The target is the flagellar assembly protein FliH from Paenibacillus.

Target sequence: MTMKEQILQDAEAFANEQVDQAMRECATLREQADAEINAWWDGRRSEDEAHIALSRQTGFDEGYQQGIAQAEDALREEHSEMLSEARTILEQAYKLKQQIIQESEPFLIELSASIAEKIIGRQLSLNPEWVVELIQSVLSRRREKGIIALCVAPSQFAYIQDAREELLTSIDSQAELQIIPDSTVLDRGCVIRSSFGSIDARIDTQLKEIKSALQQMATQNEGSRS

Starting nanobody, numbered sequentially rather than by an antibody scheme: QVQLVESGGALVQPGGSLRLSCAASGFSFPPLIMRWYRQAPGKEREWVAGMILLGGSTSYEDSVKGRFTISRDDARNTVYLQMNSLKPEDTAVYYCNVLSLFTYWGQGTQVTVSS

All structures and outcomes below come from computation, and none has been checked by experiment.

## Mutant 1: Y104→S

The starting nanobody served as the template, the best design so far. Its CDR3 residue Y104 rested against the target's I199. When Y104→S was introduced, the complex was predicted to be much weaker. The model could not place the mutant reliably, probably because serine is too small and polar to cover isoleucine.

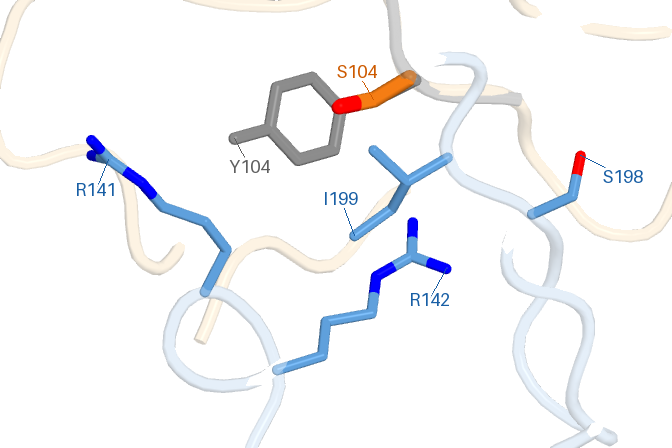
Y104→S laid onto the template's pose near target R141, R142, S198 and I199, with the old side chain gray, the new one orange and target residues blue. Here and below, any dashes link polar atoms that lie close in one sampled model; the discussion ignores those that don't recur across predictions.

## Mutant 2: Y104→F

Y104→F removed only the hydroxyl from the ring lying against target I199. Adding it was expected to weaken binding. The binding arrangement became uncertain, though the penalty was smaller than with serine. This suggested that both ring and hydroxyl contributed, although the I199 contact alone did not explain the hydroxyl's value.

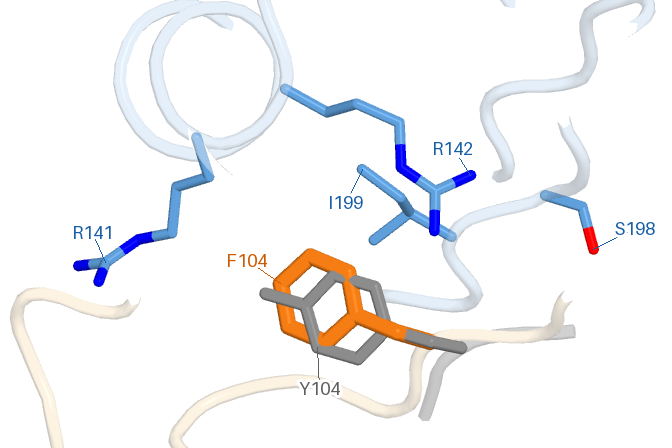
Y104→F with target R141, R142, S198 and I199.

## Mutant 3: L99→H

L99, in CDR3, leaned on the target's E209. The L99→H mutant was classified as strongly affinity-reducing in the prediction. No dependable complex emerged. Histidine might seem a natural partner for glutamate, but its rigid, polar ring may have fitted poorly where leucine offered a nonpolar surface.

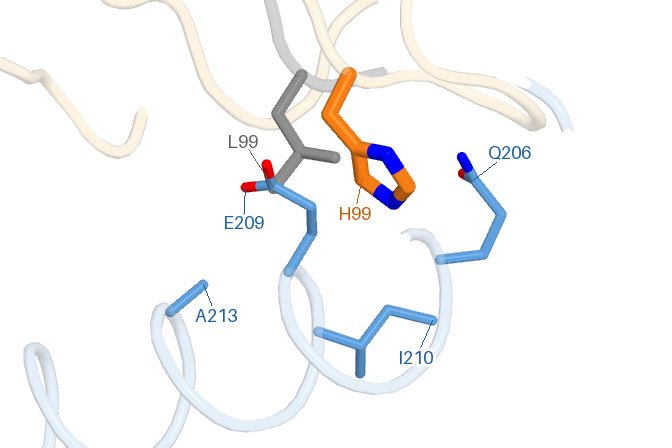
L99→H with target Q206, E209, I210 and A213.

## Mutant 4: L32→I

CDR1's L32 had no lasting contact with the target. With L32→I, the modelled complex was about as tight as before. Isoleucine made no regular contact either, so moving the side chain's branch point apparently mattered little. The template stayed unchanged.

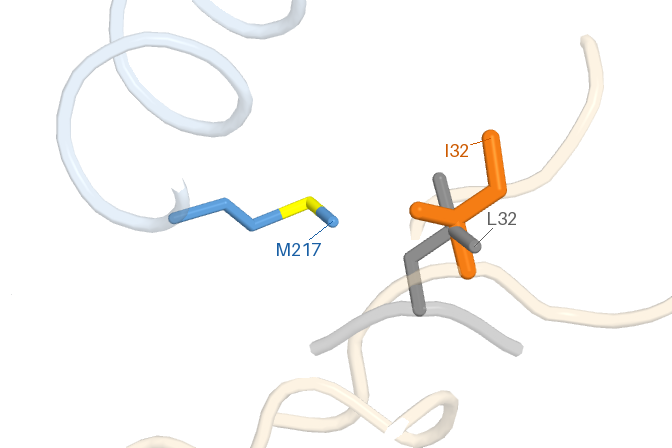
L32→I with target M217.

## Mutant 5: G56→H

G56, in CDR2, only grazed the target's Q220. Adding G56→H was predicted to leave binding essentially unchanged. Histidine found no consistent partner, perhaps because it pointed into solvent, and it was not kept.

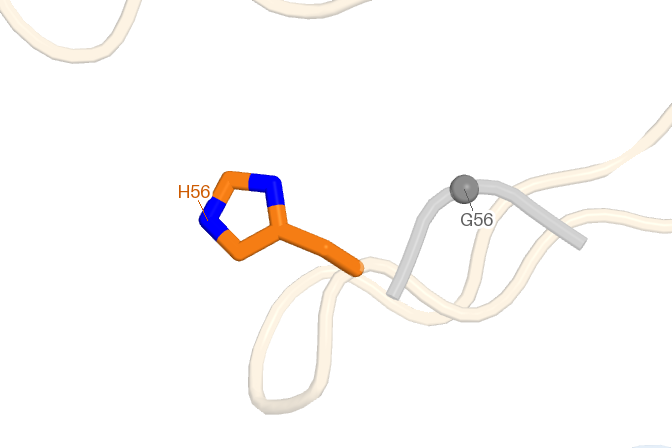
G56→H, with no target residue close enough to draw.

## Mutant 6: F102→V

CDR3's F102 nestled against the target's V138, I199 and A201. The computed classification of F102→V was strongly affinity-reducing. The mutant had no well-defined placement. Those target residues formed a hydrophobic patch joining a helix, a strand and a loop, which valine was probably too short to span.

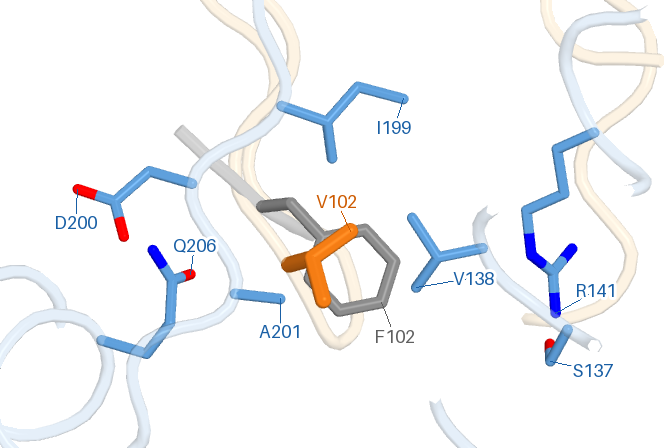
F102→V with target S137, V138, R141, I199, D200, A201 and Q206.

## Mutant 7: Y104→V

Y104→V put a small hydrophobic residue in place of the tyrosine beside target I199. The resulting complex was predicted to be far weaker, and its geometry could not be settled. Together with serine and phenylalanine, this suggested that hydrophobicity was insufficient here: the position seemed to need a broad ring, preferably tyrosine's.

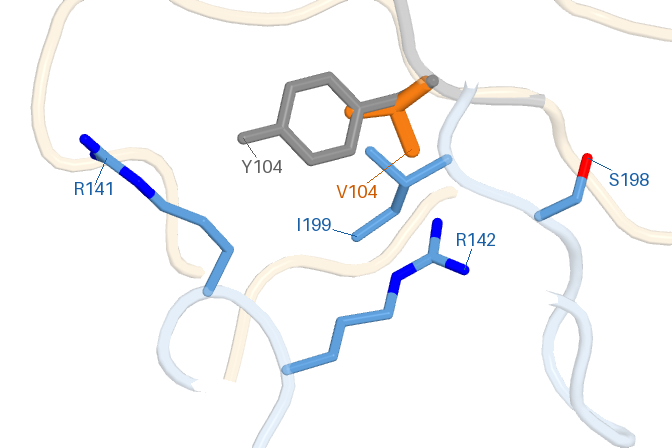
Y104→V laid onto the template's pose near target R141, R142, S198 and I199.

## Mutant 8: T103→S

T103, in CDR3, made a main-chain hydrogen bond with the backbone of target D200, and bonded to target Q206 through both its backbone and side chain. Adding T103→S was expected to loosen binding. The model lost confidence in the complex even though serine retained a hydroxyl. Threonine's branching favors an extended backbone and may have held these bonds in alignment.

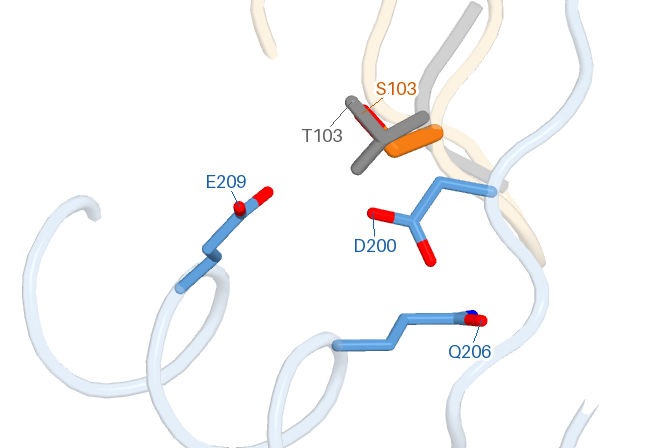
T103→S with target D200, Q206 and E209.

## Mutant 9: R35→Y

R35, in CDR1, formed a salt bridge with the target's E209. R35→Y fell in the strongly affinity-reducing class of predictions. No trustworthy arrangement was found. The likely cause was the lost charge pair, since neutral tyrosine cannot balance a glutamate, though its bulky ring may also have fitted badly.

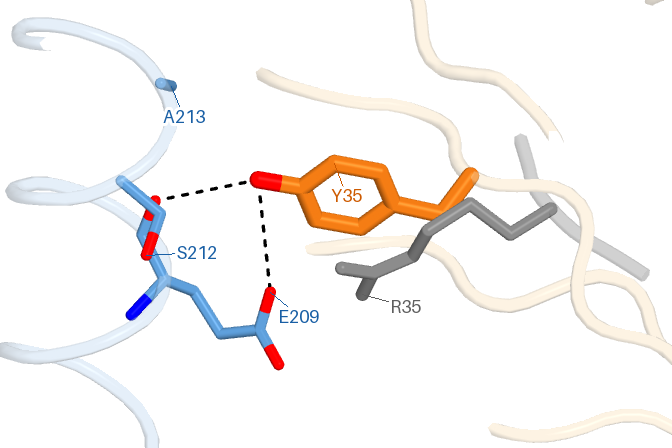
R35→Y with target E209, S212 and A213.

## Mutant 10: I52→L

CDR2's I52 lay against Q216 on a target helix. When I52→L was introduced, the modelled complex was tighter. Leucine touched target M217 as well as Q216, and the nanobody's framework residue W105 gained a backbone hydrogen bond to target R142. Branching farther from the backbone probably helped leucine reach the nonpolar methionine. This mutant became the template.

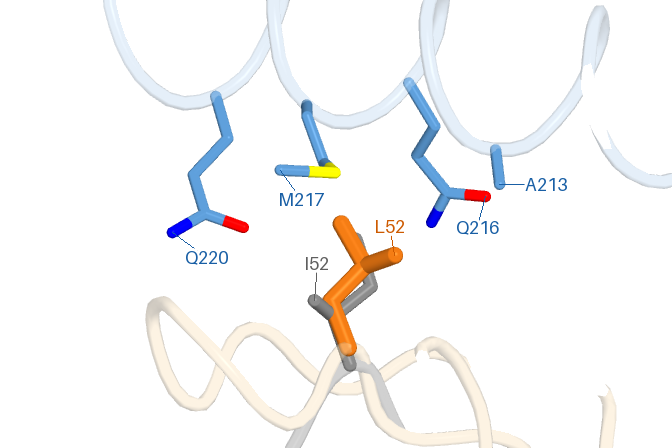
I52→L with target A213, Q216, M217 and Q220.

## Mutant 11: T103→S

In the new template, T103 still bonded to the target's D200 and Q206. Adding T103→S here was predicted to make binding much weaker. Again the nanobody could not be positioned with confidence. A loss in both backgrounds strengthened the inference that threonine's methyl group helped organize this part of CDR3.

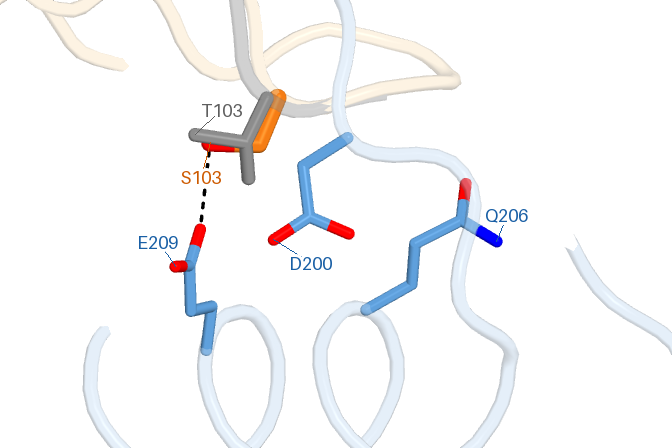
T103→S with target D200, Q206 and E209.

## Mutant 12: G56→A

G56→A added a methyl group to the glycine that brushed target Q220. Its predicted classification was affinity-reducing. Alanine made no persistent target contact. The contacts did not explain the loss, and simple crowding seemed unlikely because the larger histidine had been tolerated, albeit in the earlier template.

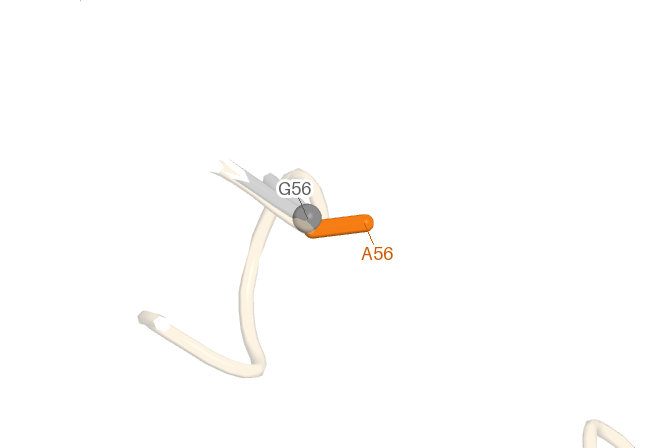
G56→A, with the old binder laid onto the new pose and no target residue close enough to draw.

## Mutant 13: L52→G

L52→G removed the side chain touching the target's Q216 and M217. With this substitution, the computed complex was weaker. Glycine had no stable hold on the target, and a new contact between nanobody I33 and target M217 evidently did not compensate. Across glycine, isoleucine and leucine, this position seemed to reward nonpolar reach toward the helix.

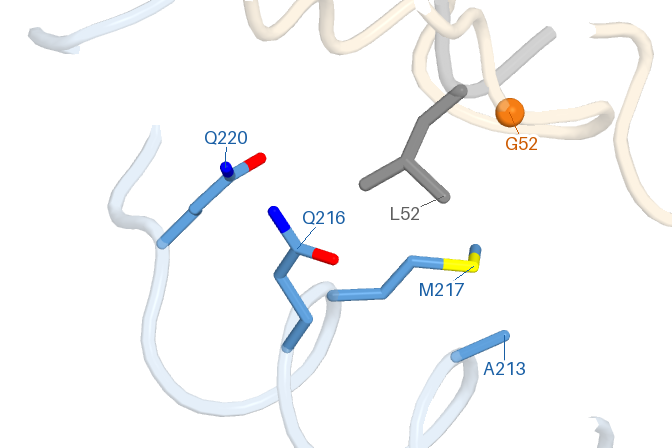
L52→G with target A213, Q216, M217 and Q220.

## Mutant 14: L53→Y

CDR2's L53 made no sustained contact with the target. Adding L53→Y was expected to tighten binding. Tyrosine also stayed clear of the target, but nanobody L32 now met target I210. The benefit may therefore have been indirect, with the ring adjusting how the neighboring CDR1 loop sat. The mutant, carrying L52 and Y53, became the template.

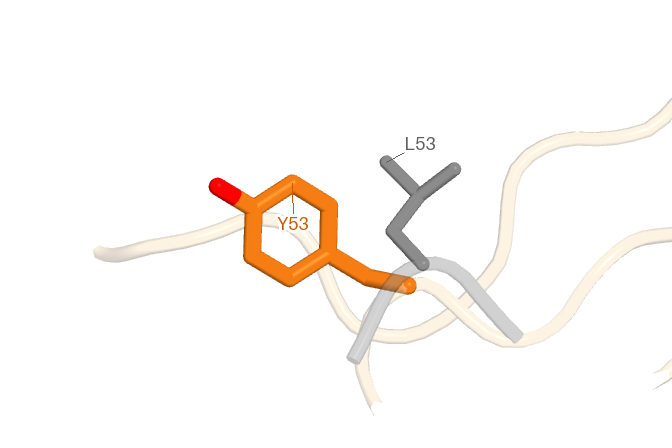
L53→Y, with no target residue close enough to draw.

## Mutant 15: L101→E

L101, in CDR3, only skimmed the target's R141, Q206 and I210. The prediction classified L101→E as affinity-enhancing. Glutamate formed a salt bridge with R141, so the gain probably came from exchanging marginal contacts for a complementary charge. This substitution was kept too.

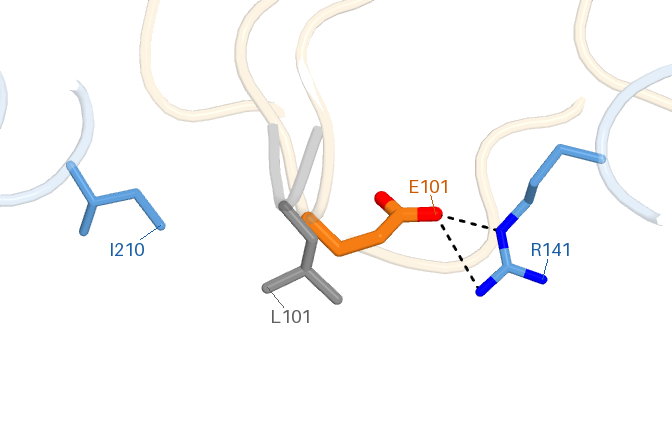
L101→E with target R141 and I210.

## The resulting design

The best design combined I52→L + L53→Y + L101→E. It was predicted to bind far better than the starting nanobody, although confidence in its modelled interface was only moderate.

Final sequence: QVQLVESGGALVQPGGSLRLSCAASGFSFPPLIMRWYRQAPGKEREWVAGMLYLGGSTSYEDSVKGRFTISRDDARNTVYLQMNSLKPEDTAVYYCNVLSEFTYWGQGTQVTVSS

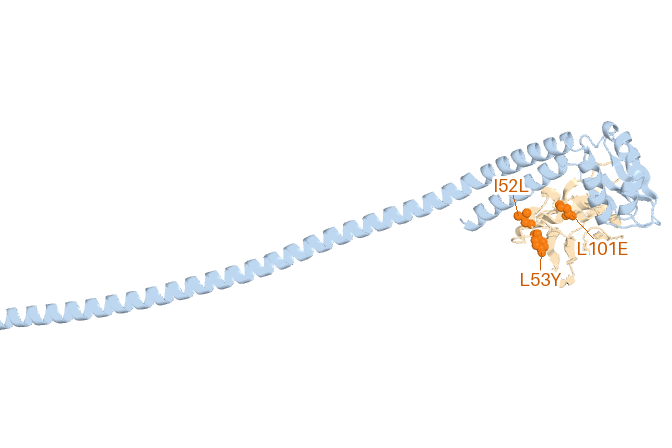
The whole final complex, with FliH pale blue, the nanobody pale orange and side chains that differ from the start as orange spheres.

## What FliH wanted from a binder

The predictions favored a CDR3 that paired with the target's S198–D200 strand and covered the hydrophobic surface beside it. The nanobody's T103 and W105 supplied the backbone bonds, with threonine also engaging Q206. Position 102 called for a large hydrophobic side chain, and F102 finally touched target L134, V138, R141, I199 and A201. Position 104 preferred tyrosine, which in the final model lay against I199 and hydrogen-bonded to R141, a possible clue to the hydroxyl's value.

Around this core, the predictions favored opposite charges: nanobody R35 for target E209, and nanobody E101 for target R141. Leucines suited the target's helix, with L99 against E209 and I210, and L52 against Q216, M217 and Q220. Tyrosine at 53 appeared to help without direct contact.

The models argued against shrinking binder positions 52, 102, 103 or 104, putting histidine at 99, or giving up the charge at 35. Even conservative substitutions at 103 and 104 carried a predicted cost, while those tried at 32 and 56 offered no gain.